# An antibody Fv against an Actinomycetota flavin reductase

The target is a flavin reductase from Actinomycetota, possibly a single domain of it. Its site combines a largely nonpolar N-terminal loop with a later loop and an arginine-bearing helix.

Target sequence: MIEHGPVLPVWLCAGCAAPWPCATRRHELLQEYVASPIALALYMGSYYVSASQDMSWAPAGTLHRRFLGWLR

Starting Fv: VH: QVQLVQSGAEVKKPGASVKVSCKASGYISIYTLFNWMRQAPGQGLEWMGWINRYTLKTTYADKFQGRVTFTLDTSISTAYMELSRLRSDDTAVYYCARLDIASPTAAFYYWGQGTLVTVSS VL: DVVMTQSPLSLPVTLGQPASISCRSSQSFLEEYGGTFLHWYLQKPGQSPQLLIYLVSKRASGVPDRFSGSGSGTDFTLKISRVEAEDVGVYYCMQLPGSLYTFGQGTKLEIK

The predicted pose of the binder on its target:
């Protein structure tokens, strides 16, 4: 069961209703990609682009920090 | 038209439990959270928690952890809130509300009519 | 835990005059979320709460344009440009901080 995926177009977490990526999802991704931080950055980069299209009213710097700023 | 219809008023003694139902009509998205709030007489709204229709997992506010249980019967679109070990200060109107996290509003747009629970000796 | 603090808690207003209600969050979520999920509800006497403003500044369906919301970070404001008798009730702000939802204490608006 995919519990912490994004729900578009508001980009809330399906499991916890927090803005995606939620704290739980960030933790899961960091653990899953511990050996591959560049792969995680590329993966999250694709979501950042998609989110920028849905939330065009949001400042780009704020979305960048939300989707990429928690990565190492 | 979406409506939330709650069960009727209840009178309980301290130490008992109460179970309030909230039946949803109309379309219910898989991404629906059924939320519960309460309001003591003359007081403000207090969020108690939610049950997720998609995962069936629950989140409870710390104050109610250990005393409250949310369940959902998806076959009849009915959410339930059970509060145990009732005290007199649990006397309140209990509300259900739904939040569809796929909706652009991302807010409590639909509320039940409220259920008065009175706890008295 | 996030605390939502409203002021004033009681707001007597003369008909036709403006009103302003403040809501302050103990914690900002703007940088984490890219936006702010702050909502305002009105509970008229004897009724269930109803959504008034969502996402800081967007009016719910059927809400008159004399209602406006603004703010960012930790400070949010609901304004009524010209109070009418039907505006009487208790106003609540609410924010979605992560997975836990928090209401302000409420502001009771009365006609004086």
């Amino acid at each position: 069961m995919i519990e912490h995926g994004p729900v578009l177009p508001v980009w809330l977490c399906a499991g916890c209703a927090a803005p995606w990526p939620c704290a739980t999802r960030r933790h899961e991704l960091l653990q899953e990609y511990v050996a591959s931080p560049i792969a995680l950055a590329l993966y999250m980069g694709s979501y950042y682009v998609s989110a920028s299209q849905d939330m065009s009213w949001a400042p780009a710097g704020t979305l960048h920090r939300r989707f990429l700023g928690w990565l190492r | 038209q979406v409506q939330l219809v709650q069960s009727g008023a209840e009178v309980k003694k301290p130490g008992a439990s109460v179970k309030v139902s909230c039946k949803a009509s109309g379309y219910i998205s898989i991404y629906t959270l059924f939320n519960w709030m309460r309001q003591a007489p003359g007081q403000g709204l207090e969020w108690m928690g939610w049950i997720n229709r998609y995962t069936l997992k629950t989140t409870y506010a710390d104050k109610f952890q250990g005393r409250v249980t949310f369940t959902l019967d998806t076959s009849i679109s009915t959410a339930y809130m059970e509060l145990s070990r009732l005290r007199s200060d649990d006397t309140a109107v209990y509300y259900c509300a739904r939040l569809d996290i796929a909706s652009p509003t991302a807010a409590f747009y639909y509320w039940g009519q409220g259920t008065l629970v009175t706890v008295s000796s | 835990d996030v605390v939502m603090t409203q002021s004033p808690l009681s707001l007597p207003v003369t008909l036709g005059q403006p009103a302003s209600i403040s809501c302050r969050s103990s914690q900002s979520f703007l940088e984490e979320y890219g936006g702010t999920f702050l909502h305002w509800y009105l509970q008229k006497p004897g009724q269930s709460p109803q959504l008034l403003i969502y996402l800081v500044s967007k009016r719910a369906s059927g809400v008159p344009d004399r209602f406006s919301g603004s703010g960012s970070g930790t400070d949010f404001t609901l304004k009524i440009s010209r109070v009418e008798a039907e505006d009487v009730g208790v106003y609540y702000c609410m924010q979605l901080p992560g997975s836990l939802y928090t209401f302000g204490q409420g502001t009771k608006l009365e006609i004086k």

All structures and binding effects here come from computation, not measurement. Binder residues carry H: or L: for the heavy or light chain, and target residues have no prefix. Numbering is sequential along each chain.

## CDR-H3 and the N-terminal loop

Each variant is compared with the template, the best design so far. The first combines H:Ala102Trp and H:Ser103Leu, where alanine grazes Val7, Leu8 and Pro9, and serine grazes Val10. Predicted binding after these swaps is weaker. No reliable pose emerges, but this edge may lack room for so much bulk.

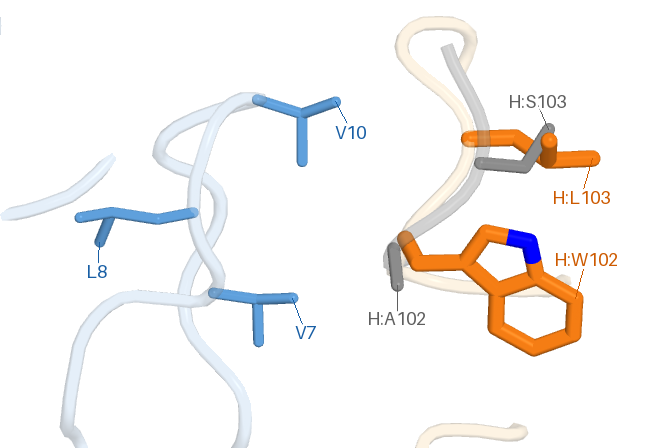
H:Ala102Trp and H:Ser103Leu near Val7, Leu8 and Val10, with old side chains gray, new ones orange and target residues blue. In every panel, a dashed line is a polar contact in that particular model; the text follows the consensus of the predictions, so the two can differ.

The next variant carries H:Ile101Phe, L:Glu32Trp, L:Gly34Tyr and L:Gly98Met. The isoleucine rests against Val7, Leu12, Ala14 and Ala17, while the light-chain residues skim Arg66, the Trp57–Arg66 stretch and Ala17–Ala18, respectively. Modelled engagement of the target wanes. The structure is uncertain, and any of these enlargements could cause crowding.

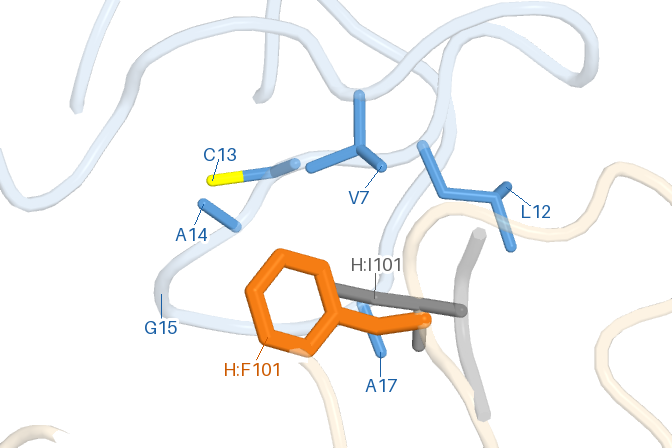
H:Ile101Phe laid onto the template's pose, near Val7, Leu12, Ala14 and Ala17.

H:Ile101Phe is then paired with L:Gly35Phe, at a glycine that brushes Trp57. Following these swaps, the target is expected to be bound worse than by the template. With no dependable pose, poor fit of either ring is only a guess.

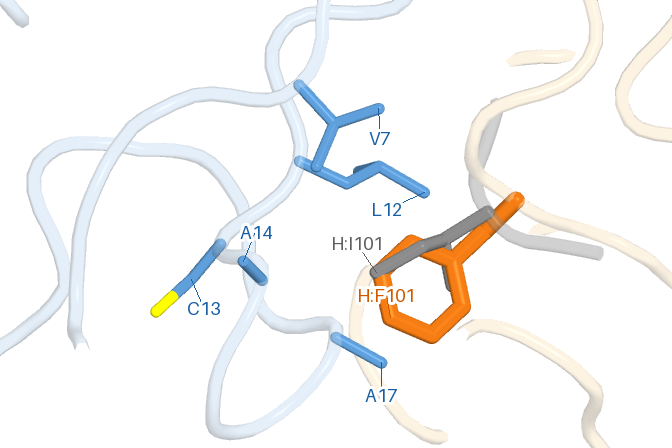
H:Ile101Phe among Val7, Leu12, Ala14 and Ala17.

H:Ser103Lys alone replaces the serine beside Val10. The prediction is a poorer binder than the template. Its contacts are unresolved, though a long, charged side chain may suit these nonpolar surroundings badly.

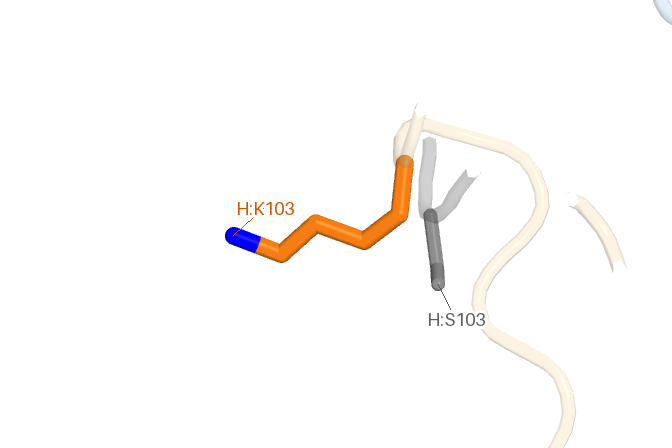
H:Ser103Lys, with no target residue close enough to draw.

H:Ile101Arg changes the isoleucine facing Val7 and Leu12, and L:Leu30Trp a leucine just reaching Thr62. Computed binding after the pair is weaker. The Fv cannot be placed reliably; burying a charge could be costly, but so could the tryptophan's bulk.

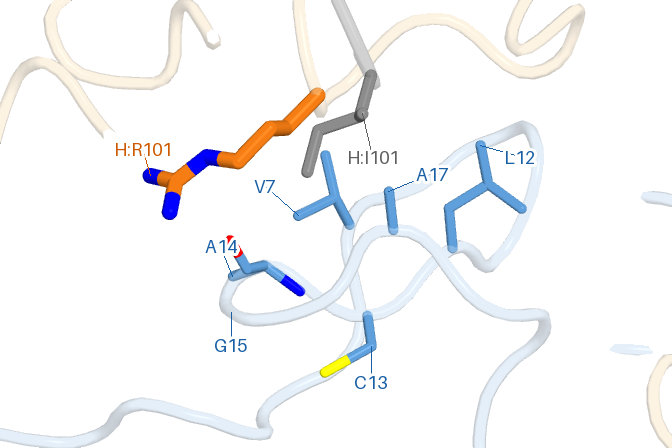
H:Ile101Arg laid onto the template's pose, near Val7, Leu12, Ala14 and Ala17.

H:Ile101Leu exchanges the residue on that same nonpolar patch for its isomer. Predicted engagement intensifies greatly, and this variant becomes the template. Leucine keeps Val7, Leu12, Ala14 and Ala17 as partners, while L:Leu30 settles against Thr62. Moving the branch point away from the backbone probably improves the fit without changing size or polarity.

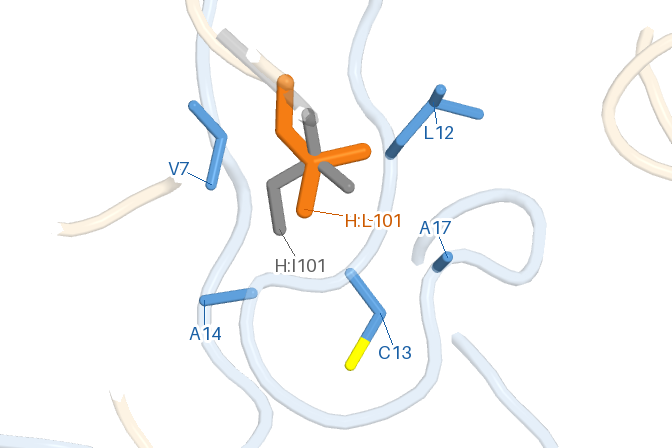
H:Ile101Leu among Val7, Leu12, Ala14 and Ala17.

## CDR-H2 and Glu3

H:Thr55Asn alters a threonine lying against Glu3. Following this swap, the target is predicted to be bound better, and the asparagine is carried forward. It hydrogen-bonds to Glu3 and the Gly15 backbone, suggesting that its amide reaches partners the shorter hydroxyl cannot.

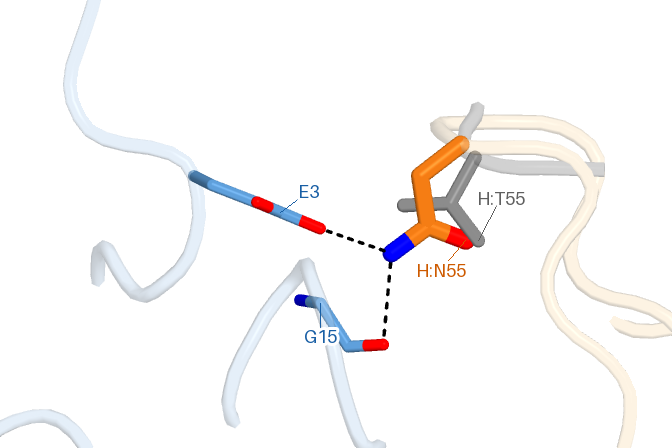
H:Thr55Asn beside Glu3 and Gly15.

## CDR-H3 and the light-chain rim

One variant combines H:Pro104Ser, L:Glu31Asp, L:Gly35Ser and L:Gly98Asp. The proline sits against Pro9, the glutamate forms a salt bridge with Arg65, and the glycines skim Trp57–Ala58 and Ala17–Pro19. A far poorer binder is expected. H:Ser104 only grazes Pro9 and Val10, L:Asp31 and L:Ser35 hold no lasting contact, and the backbone hydrogen bonds from L:Tyr33 to Arg66 and L:Gly34 to Thr62 disappear. A looser hold on the helix plausibly outweighs new packing on Val10 and Trp57.

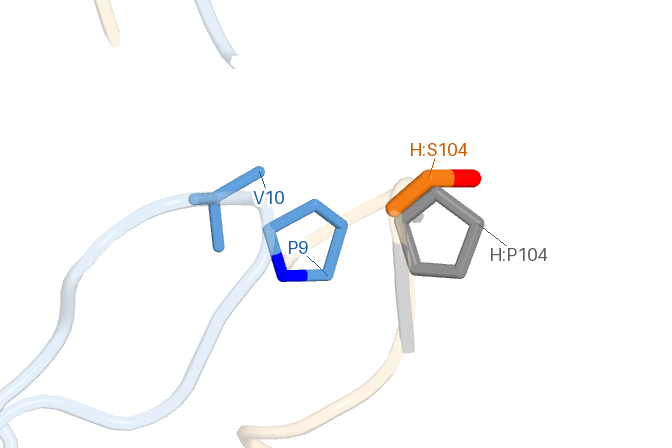
H:Pro104Ser beside Pro9 and Val10.

H:Ala102Gly, H:Thr105Lys, H:Tyr109Asp and L:Glu32Asp come together. The alanine brushes Val7–Pro9, the glutamate brushes Arg26 and Arg66, and the others have no stable partner. Predicted binding is about the same, so the template stays. These positions keep their marginal roles, which may explain the tolerance, although the L:Glu31 salt bridge is lost.

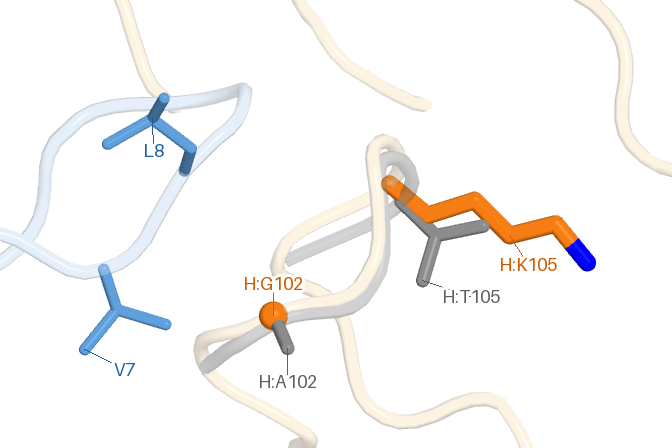
H:Ala102Gly and H:Thr105Lys, shown with Val7 and Leu8.

H:Leu101Trp replaces the leucine nestled against Val7, Leu12 and Ala17. Modelled engagement wanes sharply. No trustworthy pose results, and the indole is probably too large for a space that suits leucine.

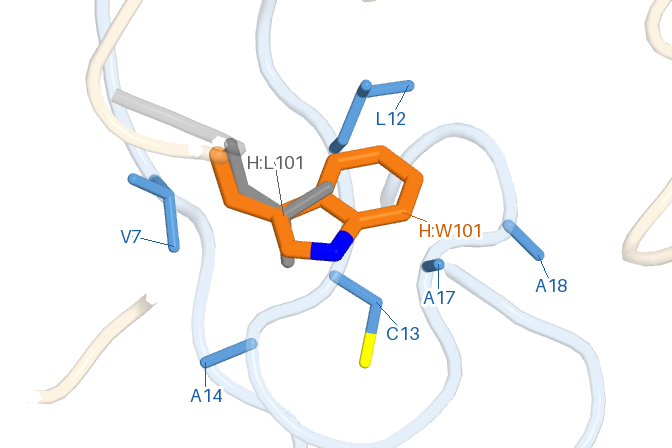
H:Leu101Trp laid onto the template's pose, near Val7, Leu12, Ala14 and Ala17.

L:Gly98Asp now appears alone, at the glycine bordering Ala17–Pro19. The target is expected to be bound about as well as by the template, which is retained. Aspartate grazes Ala18 and Pro19, while L:Ser99 gains packing on Ala17 and a hydrogen bond to the Cys16 backbone, perhaps offsetting loss of the L:Gly34 bond to Thr62. By itself, this swap does not account for the steep drop in the earlier combination.

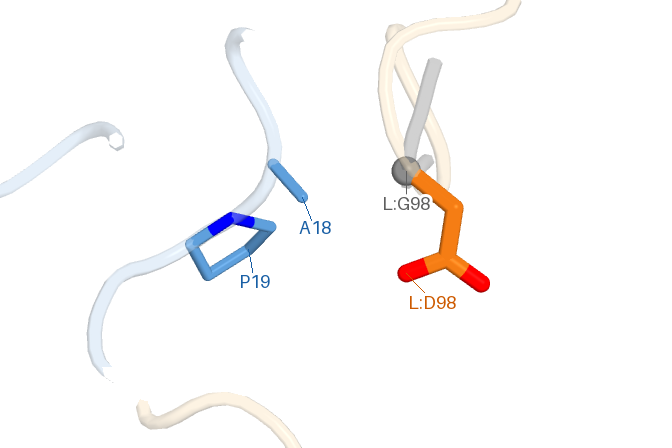
L:Gly98Asp beside Ala18 and Pro19.

## The light chain around Trp57 and Arg66

L:Phe37Tyr changes a ring resting on Leu12, and L:Leu96Met a residue without steady target contact. The prediction is a better binder, and both swaps enter the template. Tyrosine hydrogen-bonds to Arg66 and the Val10 backbone and lies against Val10, Leu12, Pro19 and Trp57, whereas methionine merely brushes Leu12. Elsewhere, H:Trp50 meets Ala17 and H:Ala106 meets Val10. The hydroxyl offers a plausible explanation, but neither swap is tested alone.

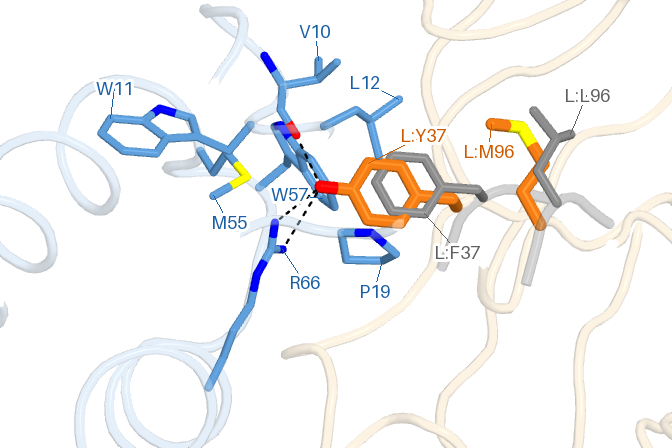
L:Phe37Tyr and L:Leu96Met with Val10, Leu12, Pro19, Trp57 and Arg66.

L:Tyr37Phe then removes that hydroxyl, alongside H:Tyr109Asp, L:Thr36Asp and L:Leu100Arg. Of the latter positions, only the threonine touches the target, lightly at Trp57. Computed binding after these swaps is stronger, and all are carried forward. Phenylalanine gives up the hydrogen bonds and lies against Val10, Met55 and Trp57. L:Tyr33 gains Leu12 and L:Ser99 bonds to the Ala17 backbone, while H:Trp50 leaves Cys16. The new charged residues make little or no contact, so the contacts do not clearly explain the gain.

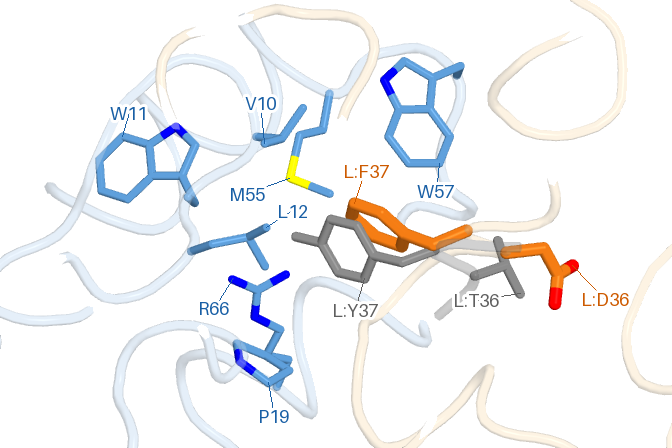
L:Tyr37Phe and L:Thr36Asp with Val10, Met55, Trp57 and Arg66.

Another variant joins H:Leu33Gly, H:Asn52Met, L:Gly34Trp and L:Leu55Ala. In the template, H:Leu33 skims Ala17, H:Asn52 hydrogen-bonds to the Ala14 and Gly15 backbone, L:Gly34 bonds to Thr62, and L:Leu55 leans on Trp57. Predicted engagement falls steeply. The pose shifts: methionine only grazes Ala14, tryptophan only grazes Pro19, and both shortened residues lose touch. L:Tyr33 gains contacts with Arg65 and Arg66, apparently too little to replace the lost hydrogen bonds and packing.

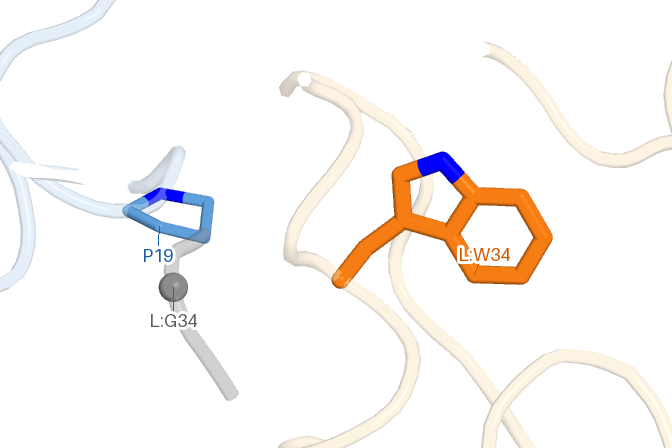
L:Gly34Trp near Pro19, with the template laid onto the new pose.

L:Glu32Asp alone shortens an acid that lightly touches Pro19 and Arg66. The target is expected to be bound about equally well, and the template stands. Aspartate keeps the charge and the same faint contacts, consistent with a peripheral role, and H:Trp50 regains Cys16.

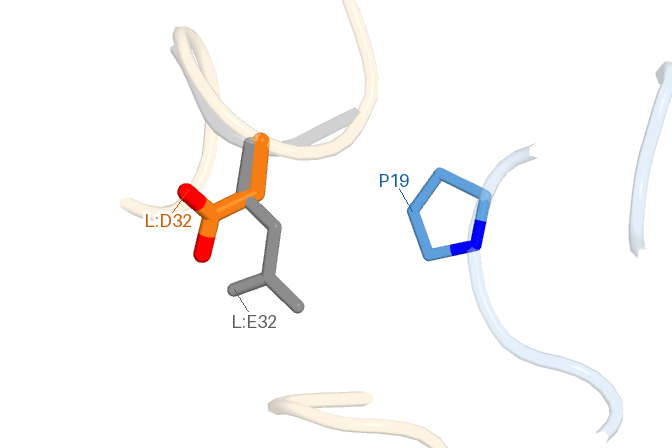
L:Glu32Asp beside Pro19.

## The whole interface

The best design carries H:Thr55Asn, H:Ile101Leu, H:Tyr109Asp, L:Thr36Asp, L:Leu96Met and L:Leu100Arg. It is predicted to bind far better than the start, with a confidently modelled interface.

Final Fv: VH: QVQLVQSGAEVKKPGASVKVSCKASGYISIYTLFNWMRQAPGQGLEWMGWINRYNLKTTYADKFQGRVTFTLDTSISTAYMELSRLRSDDTAVYYCARLDLASPTAAFDYWGQGTLVTVSS VL: DVVMTQSPLSLPVTLGQPASISCRSSQSFLEEYGGDFLHWYLQKPGQSPQLLIYLVSKRASGVPDRFSGSGSGTDFTLKISRVEAEDVGVYYCMQMPGSRYTFGQGTKLEIK

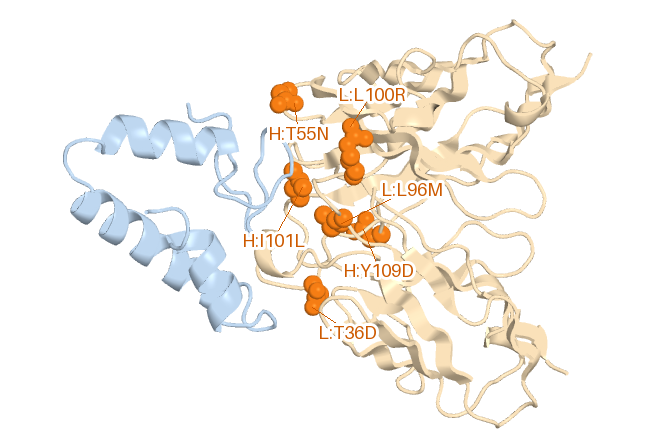
The final complex, with the target pale blue, the binder pale orange and side chains that differ from the start as orange spheres.

On the N-terminal loop, the predictions favor leucine at H:101 against Val7, Leu12 and Ala17, and asparagine at H:55 for Glu3 and the Gly15 backbone. Single swaps support both. Contacts and combined swaps also argue for keeping the amide of H:Asn52 on the loop's backbone and H:Pro104 on Pro9.

On the light-chain side, they favor an aromatic ring at L:37, with the hydroxyl optional, and a nonpolar L:Leu55 beside Trp57. L:Tyr33 and L:Gly34 hold the helix through backbone hydrogen bonds, and L:Glu31 pairs with Arg65, although one variant loses that bridge at no net cost.

H:109 and conservative changes at L:32 appear to offer latitude. The predictions discourage tryptophan at H:101 and lysine at H:103. Less certainly, since these swaps come only in groups, they also discourage phenylalanine or arginine at H:101 and bulky replacements for H:Ala102 or the CDR-L1 glycines.